A tyrosine, flanked by a lysine and a valine, sits in a loop of our target, a DUF4142 domain-containing protein. Its ring offers a flat surface to pack against, and its hydroxyl can form hydrogen bonds.

The target sequence: MKNILYLSAIALLAVSTMACNDNKRAKNFNEKTLVDDQGMGFIKGAHEAGMTEIKAATVAQSKSQNPRVINFAKMMIADHSSMDKDIAKLAEDKYVTLKAATDTLSPDHQMMIDNMAKLSGPAFDKAYMQMMVKDHSKVVDMFKDATNNTNKALNDLAEKSIPKLMTHLDSAKAINASLK

The starting design, a helical minibinder of 93 residues: MSEEELLMLEIAEAIAADEELLERIERMADDYIEAGGDELDEEELEEFVDIATPNVMNYIDEEGNEELAKYSKEALYEVLYIIIKEMVKARRQ

Co-folded model of the target and the binder:
Amino acid sequence: MKNILYLSAIALLAVSTMACNDNKRAKNFNEKTLVDDQGMGFIKGAHEAGMTEIKAATVAQSKSQNPRVINFAKMMIADHSSMDKDIAKLAEDKYVTLKAATDTLSPDHQMMIDNMAKLSGPAFDKAYMQMMVKDHSKVVDMFKDATNNTNKALNDLAEKSIPKLMTHLDSAKAINASLK
Amino acid sequence: MSEEELLMLEIAEAIAADEELLERIERMADDYIEAGGDELDEEELEEFVDIATPNVMNYIDEEGNEELAKYSKEALYEVLYIIIKEMVKARRQ
Repeated sequence: MKNILYLSAIALLAVSTMACNDNKRAKNFNEKTLVDDQGMGFIKGAHEAGMTEIKAATVAQSKSQNPRVINFAKMMIADHSSMDKDIAKLAEDKYVTLKAATDTLSPDHQMMIDNMAKLSGPAFDKAYMQMMVKDHSKVVDMFKDATNNTNKALNDLAEKSIPKLMTHLDSAKAINASLK
Repeated sequence: MSEEELLMLEIAEAIAADEELLERIERMADDYIEAGGDELDEEELEEFVDIATPNVMNYIDEEGNEELAKYSKEALYEVLYIIIKEMVKARRQ
């Protein structure tokens, strides 16, 4: 019934008259309802990054024997799981379809994790922490760029997240510097 | 029926067959109304549909709707414009 109505409406609208409205709205619908291409890219990119951090940290929890690395990995899982709930809600609210977590990682990130997982002991710890410094540097930049988006929900999420991401980066740098 | 009209009908039927997509488009129309949009302001509606079309294409790609994946952005835009305009009109009554 409903679907037949839309098909009928399409046939009837082939010759529709336009009404002129002199009240111009100053606001971009990106600010209220939808995200632009840059915003969609941010949502998808942030989701992929979060899944990468969780997966890498899961490997680190099982492979590391360094308490500082293990504690950092636990923080990565907890914080990035929480952040991904926020990202998923934003995606749902803004009609951005996300891939399931099992399908999300980029080939490059999957390869980095696979290569890291072949290492053991101190070599693993160093590779994991180097990855964490590199990836969080990129993620901080990505979120900072997102604060320039006019969509308020997206902007607010990015601004809210940056302090914790910077704390993650600073912690990763400190641990990495302590490793030989 | 012109080739263009036949193409638009084919796209509309394919959208209507994807119940999840149709429900998403209905929610988009509700959000447009809540933001102060109506079916009479053609410039505002065009701007909204310009943004909505890439979001629908993202759905098509990520959910793997191969029937809809073959259509151009321009063809999807034209059909979405008509559908969303009619949804806004119907839901504001």

Nothing here was measured: the structures were predicted, and each effect came from comparing computed assessments of the interface. The starting design, which had no reliable placement on the target, served as the first lead. All changes were made in the binder.

## Design 1: positions 51 and 62

Isoleucine 51 went to threonine and glutamate 62 to aspartate, both in helix 3, where no contacts could yet be assigned. After these changes, the binder showed a predicted loss in affinity relative to the start, which remained the current lead. It still lacked a reliable placement, so contacts offered no explanation.

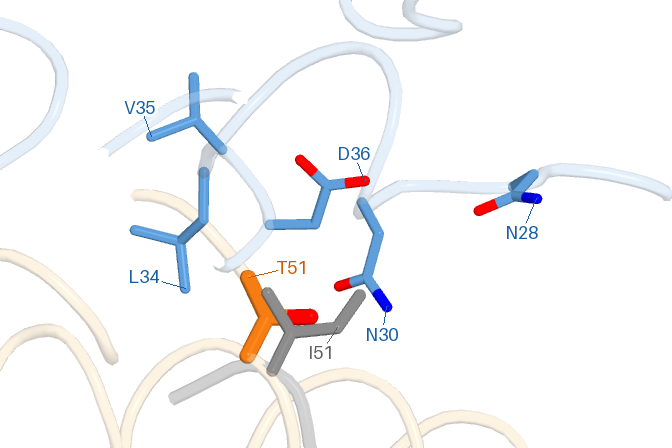
Isoleucine 51 to threonine near target Asn30, Leu34 and Asp36, with the old side chain gray, the new one orange and the target blue. Each close-up shows one of several predicted models, with close polar atoms joined by dashes; only those that persist from model to model count as bonds in the text.

## Design 2: positions 51 and 78

Isoleucine 51 went to leucine and glutamate 78, in helix 5, to leucine, again with no contacts to start from. The predicted effect on binding was strongly favorable, and this became the current lead. Leu51 packed against the target's Phe29, Asn30, Leu34 and Asp36, and Leu78 against its Met18. Nonpolar contact in both places probably helped settle the binder, though neither change was tested alone.

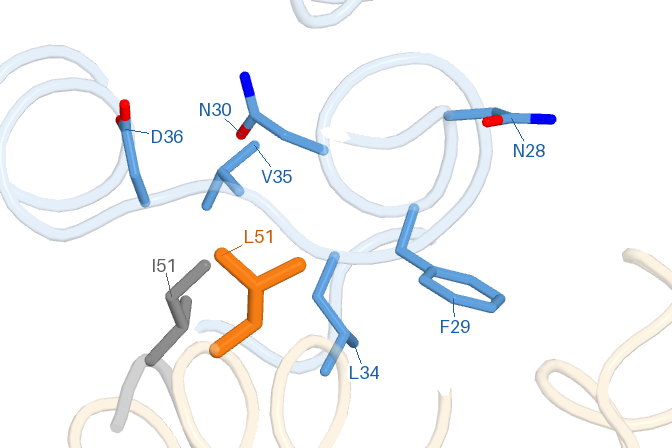
Isoleucine 51 to leucine among target Phe29, Asn30, Leu34 and Asp36.

## Design 3: positions 9, 48 and 58

Leucine 9 went to phenylalanine, phenylalanine 48 to methionine and asparagine 58 to lysine. Leu9 had grazed the target's Leu7, and Phe48 had rested on its Phe29 and Leu34. Asn58 had packed against target Met40 and Lys44, hydrogen-bonding to Lys44 and the Thr97 backbone.

According to the model, the changes greatly decreased binding, and they were dropped. No dependable placement remained. Losing the aromatic ring, or putting a positive charge beside target Lys44, may have been responsible.

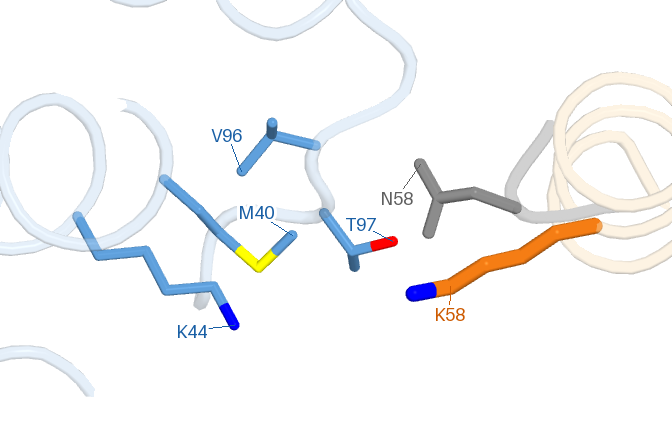
Asparagine 58 to lysine beside target Met40, Lys44 and Thr97.

## Design 4: positions 44, 62 and 82

Glutamate 44 went to proline, glutamate 62 to tryptophan and isoleucine 82 to leucine. Glu44 had touched the target's Phe29, and Ile82 its Ile10. Glu62 had formed a salt bridge with target Lys44 and packed against Thr97 and Lys99.

Predicted affinity fell far below that of the current lead, which was kept. The model could no longer place the binder with confidence. Proline may have disturbed helix 3, or tryptophan may have been too bulky.

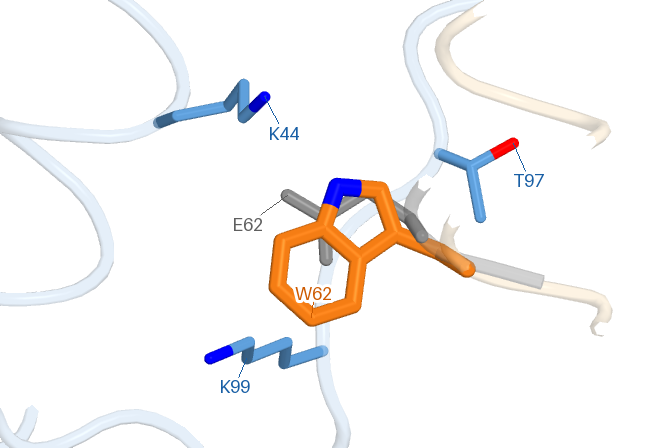
Glutamate 62 to tryptophan near target Lys44, Thr97 and Lys99.

## Design 5: positions 46, 58 and 59

Glutamate 46 went to lysine, asparagine 58 to methionine and tyrosine 59 to lysine. Glu46 had brushed the target's Ala19 and Asn21, and Tyr59 its Thr97, while Asn58 had bonded to its Lys44 and Thr97.

The computed effect on binding was neutral, so the lead stood. The binder shifted, Met58 packed on target Met40, and neither lysine found a lasting partner. New contacts, from Asn55 to target Met40 and from Glu62 to target Thr97, may have offset the lost hydrogen bonds.

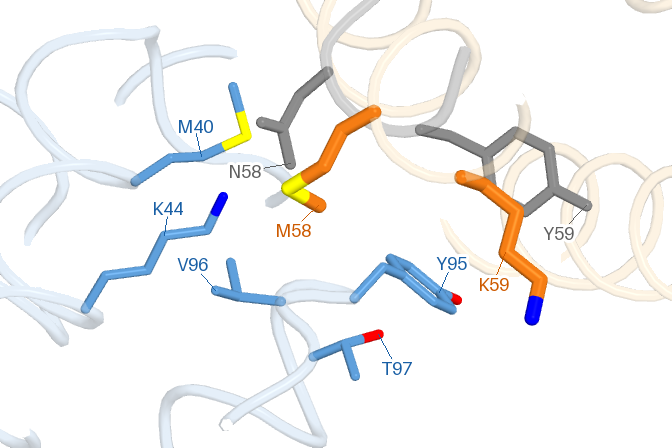
Asparagine 58 to methionine and tyrosine 59 to lysine near target Met40, Lys44 and Thr97.

## Design 6: positions 13 and 91

Glutamate 13 and arginine 91, in helices 1 and 5, each went to methionine. Neither had consistently touched the target. The model left binding essentially unaffected, and the changes were not kept. The methionines found no partners either, which probably explains the result, although some contacts elsewhere rearranged.

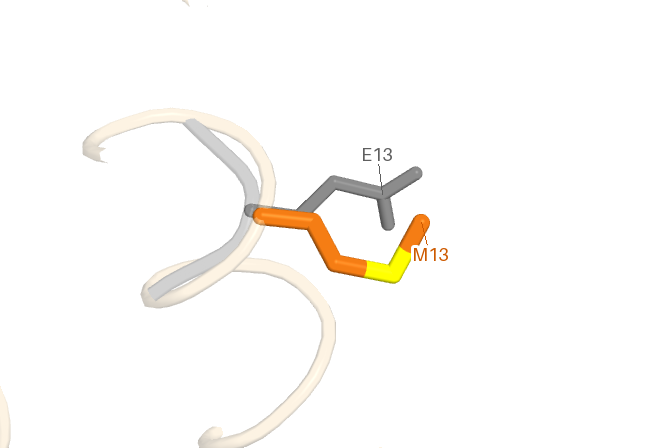
Glutamate 13 to methionine, with the old binder laid onto the new pose and no target residue close enough to draw.

## Design 7: positions 44, 77 and 82

Glutamate 44 went to aspartate, tyrosine 77 to phenylalanine and isoleucine 82 to leucine. Glu44 had lain against the target's Phe29 and Ile82 against its Ile10, while Tyr77 had no regular partner.

The binder showed predicted parity in affinity with the current lead, which stayed. Asp44 still touched target Phe29, Phe77 reached Met18, and Leu82 only skimmed Ile10, Ala14 and Val15. These conservative changes seemingly traded one small contact for another.

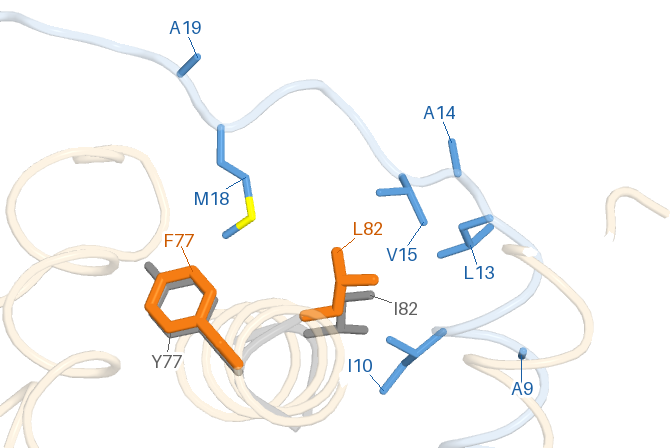
Isoleucine 82 to leucine and tyrosine 77 to phenylalanine near target Ile10, Ala14, Val15 and Met18.

## Design 8: positions 62, 82 and 86

Glutamate 62 went to valine, isoleucine 82 to leucine and glutamate 86 to lysine. Glu62 had paired with the target's Lys44 and lain against its Thr97 and Lys99. Ile82 had packed on target Ile10, and Glu86 had grazed Tyr6.

The predicted effect was favorable for binding, and all three changes entered the current lead. Val62 kept the packing on target Thr97 and Lys99, Leu82 met Ala14, and Lys86 lay against Ile10. The salt bridge thus appeared dispensable, but the gain could not be assigned to any one change.

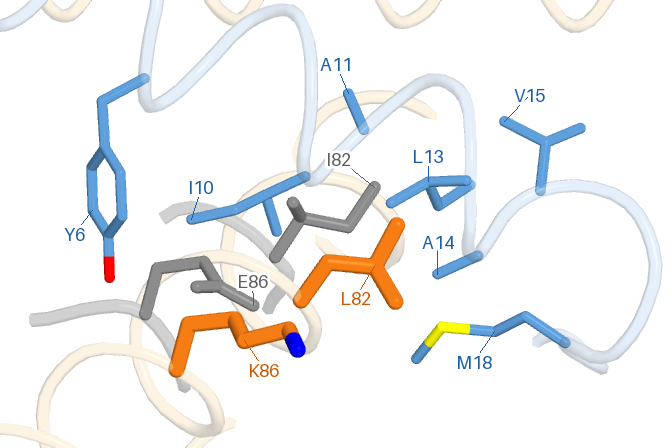
Isoleucine 82 to leucine and glutamate 86 to lysine near target Tyr6, Ile10 and Ala14.

## Design 9: position 46

Glutamate 46, now hydrogen-bonded to the target's Asn21, went to serine. According to the model, binding stayed about the same, and the lead was retained. Serine made no lasting contact, suggesting that the bond had been worth little, as is common where water can replace a polar partner.

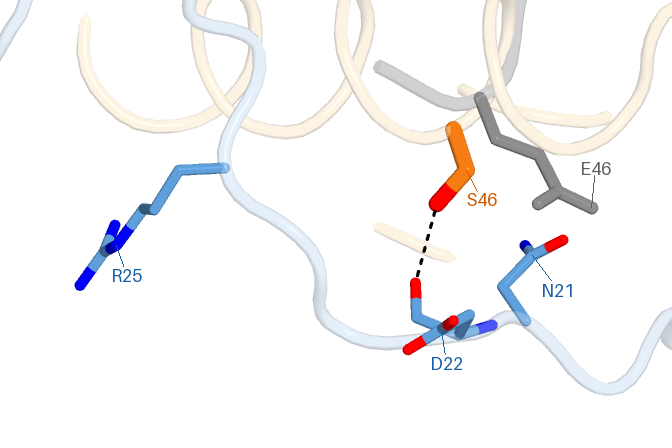
Glutamate 46 to serine near target Asn21, Asp22 and Arg25.

## Design 10: positions 31, 82 and 86

Aspartate 31 went to tyrosine, leucine 82 to phenylalanine and lysine 86 to leucine. Asp31, in helix 2, had packed against and hydrogen-bonded to the target's Tyr95. Leu82 had touched its Ala14, and Lys86 its Ile10.

The binder suffered a large predicted loss in affinity, and the changes were discarded. Tyr31 packed on target Thr33, Leu34 and Tyr95, bonding to Lys94 and the Thr33 backbone. Phe82 spread over target Ala14, Thr17 and Met18, and Leu86 stayed on Ile10. However, both Asp31 and the Arg27 backbone had lost their hydrogen bonds to target Tyr95, which may have mattered more than the added packing.

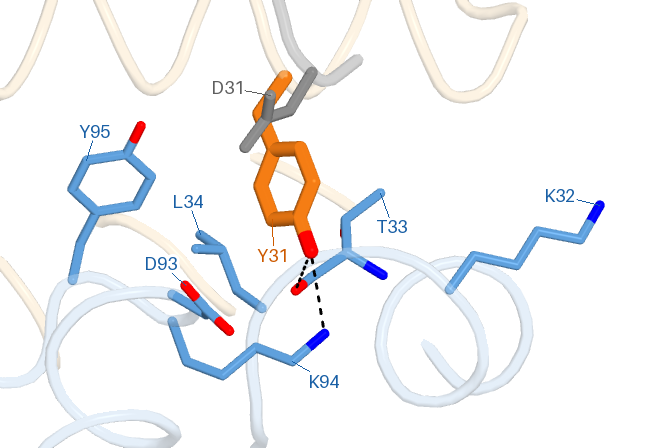
Aspartate 31 to tyrosine near target Thr33, Leu34, Lys94 and Tyr95.

## Design 11: positions 50 and 82

Aspartate 50 went to glycine and leucine 82 to alanine. Asp50 had brushed the target's Asn21, Asp22 and Asn23, and Leu82 had packed on its Ala14. The modelled effect on binding was neutral, leaving the lead in place. Gly50 had no steady partner, while Ala82 still reached target Ala14, so position 82 apparently needed little bulk.

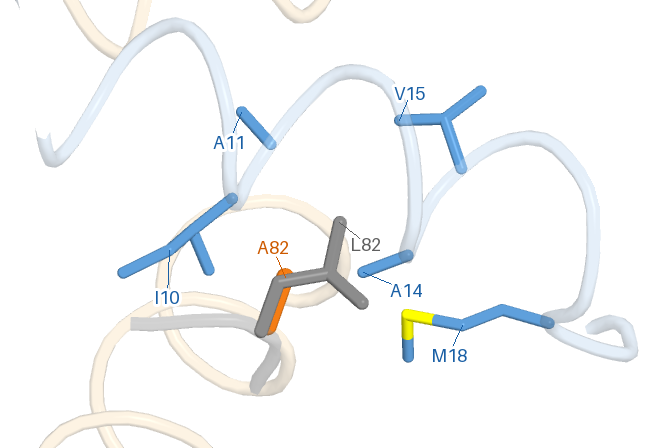
Leucine 82 to alanine near target Ile10, Ala14 and Met18.

## Design 12: positions 13, 47 and 48

Glutamate 13 went to aspartate, glutamate 47 to alanine and phenylalanine 48 to serine. Glu13 had touched the target's Ile4, Glu47 its Arg25 and Ala26, and Phe48 its Phe29 and Leu34.

According to the model, binding decreased sharply, and the lead was unchanged. In a shifted pose, Asp13 added a hydrogen bond to target Ser8, Ala47 touched Asn23, and Ser48 met Ala26 and bonded to Asn30. Leu51 lost target Leu34 and Asp36. As design 3 also suggested, the ring of Phe48 may have secured this nonpolar patch.

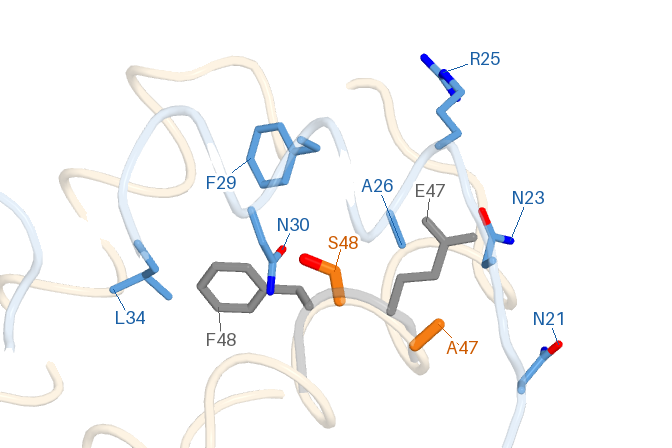
Phenylalanine 48 to serine and glutamate 47 to alanine near target Arg25, Ala26, Phe29, Asn30 and Leu34.

## Design 13: position 55

Asparagine 55, in helix 3, went to leucine. It had hydrogen-bonded to the backbone of the target's Lys94. After this change, the binder showed a large predicted gain in affinity and became the current lead.

Leu55 packed against the target's Leu34, Met40 and Val96. The binder shifted, bringing Met28 onto target Leu34 and Tyr59 onto Thr97, while giving up contacts with Arg25, Phe29 and Met18. Because the change came alone, it earned the credit: covering this hydrophobic cluster was probably worth more than the hydrogen bond.

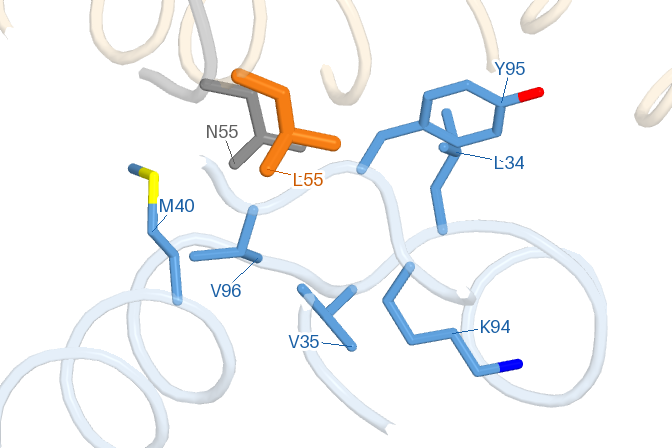
Asparagine 55 to leucine among target Leu34, Met40, Lys94 and Val96.

## Design 14: position 73

Lysine 73, in helix 5 and without a steady target partner, went to arginine. The predicted effect on binding was neutral, and lysine was kept. The pose moved and Met28 left target Leu34, but Arg73 also stayed off the interface, presumably making the two positive side chains interchangeable.

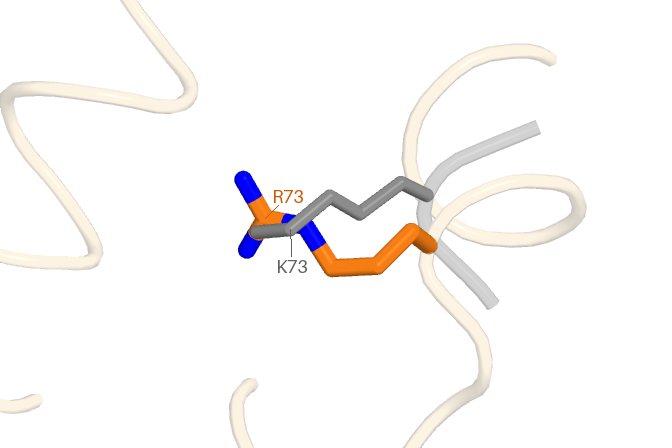
Lysine 73 to arginine, with no target residue near enough to draw.

## Design 15: positions 23 and 47

Glutamate 23 and glutamate 47 each went to aspartate. The former had no consistent contact, and the latter had only grazed the target's Phe29. The model left binding about where it was, so the lead held.

Asp23 remained unengaged, while Asp47 formed a salt bridge with target Arg25. The binder shifted, and Arg24 lost its bond to the target's Tyr95 backbone. Gains and losses may have cancelled.

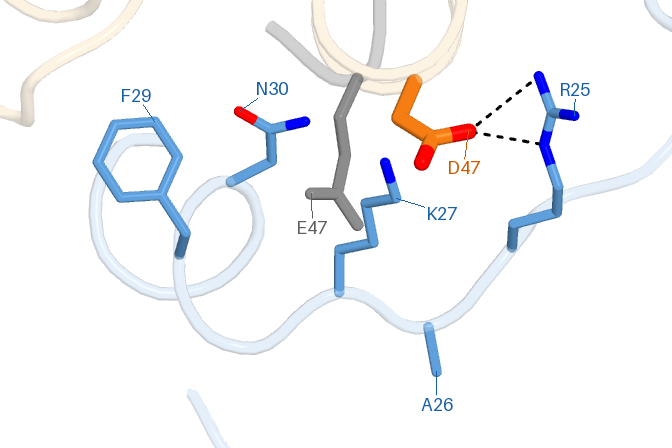
Glutamate 47 to aspartate near target Arg25 and Phe29.

## Design 16: positions 32, 35 and 59

Tyrosine 32 went to methionine, alanine 35 to glycine and tyrosine 59 to histidine. Tyr32 and Ala35 had lightly touched the target's Thr33, and Tyr59 had packed on its Thr97.

Predicted affinity dropped far below the current lead's, and the changes were set aside. None of the new residues held a contact, the pose shifted, and Arg27 stopped packing on target Tyr95. Glycine may have loosened helix 2. Losing Tyr59 may also have mattered, although design 5 had tolerated that when its contact was slight.

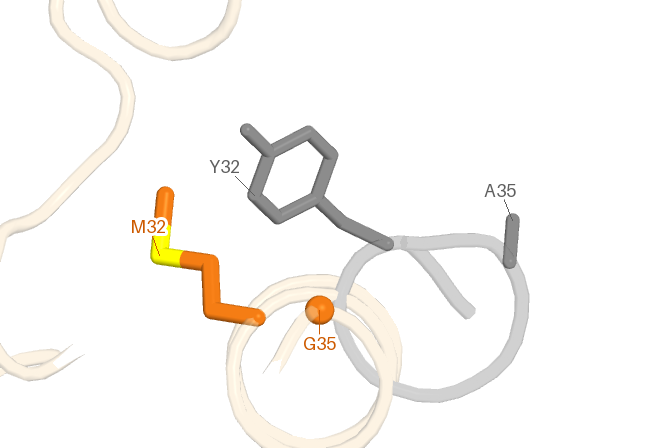
Tyrosine 32 to methionine and alanine 35 to glycine, with the old binder laid onto the new pose and no target residue in range.

## Design 17: positions 47, 51 and 55

Glutamate 47 went to arginine, leucine 51 to methionine and leucine 55 to arginine. Glu47 had skimmed the target's Phe29, Leu51 had packed on its Leu34 and Asp36, and Leu55 on its Leu34, Met40 and Val96.

The computed effect on binding was strongly unfavorable, and the lead stood. No reliable placement survived. Arg55 was the likeliest cause, since burying a charge among nonpolar side chains is costly, but it was not tested alone.

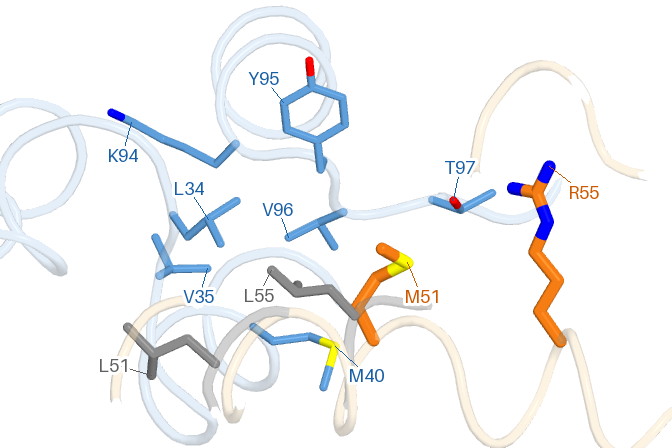
Leucine 51 to methionine and leucine 55 to arginine, laid onto the earlier design's pose near target Leu34, Met40 and Val96.

## What the target wants

The best binder was design 13, which carried Leu51, Leu55, Val62, Leu78, Leu82 and Lys86. It had a confidently modelled interface and was predicted to bind far better than the start.

Its sequence: MSEEELLMLEIAEAIAADEELLERIERMADDYIEAGGDELDEEELEEFVDLATPLVMNYIDVEGNEELAKYSKEALYLVLYLIIKKMVKARRQ

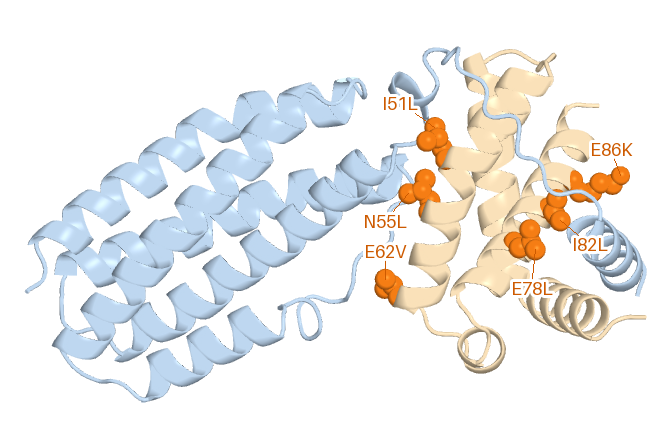
The final complex, with the target pale blue, the binder pale orange and side chains that differ from the start as orange spheres.

The predictions favored, above all, nonpolar cover for the target's Leu34, Met40 and Val96. Helix 3 supplied it through Leu55, the best-supported choice, with Leu51 and the aromatic Phe48 alongside. They also favored keeping the arrangement around the target's Tyr95, where Arg24, Arg27 and Asp31 of helix 2 combined hydrogen bonds with packing, and Met28 added nonpolar contact.

Near the target's Lys44, Thr97 and Lys99, the favored design used a polar but replaceable Asn58, a compact Val62, and packing from Tyr59 and Glu63. Lys86 touched target Tyr6 at the edge, where position 82 had tolerated even alanine.

Peripheral polar contacts and changes away from the interface brought little predicted benefit. With the caution that these came in groups, the predictions argued against a charge at binder position 55, lysine at 58, loss of the ring at 48, bulky aromatics at 31 or 62, and helix-weakening residues such as proline at 44 or glycine at 35.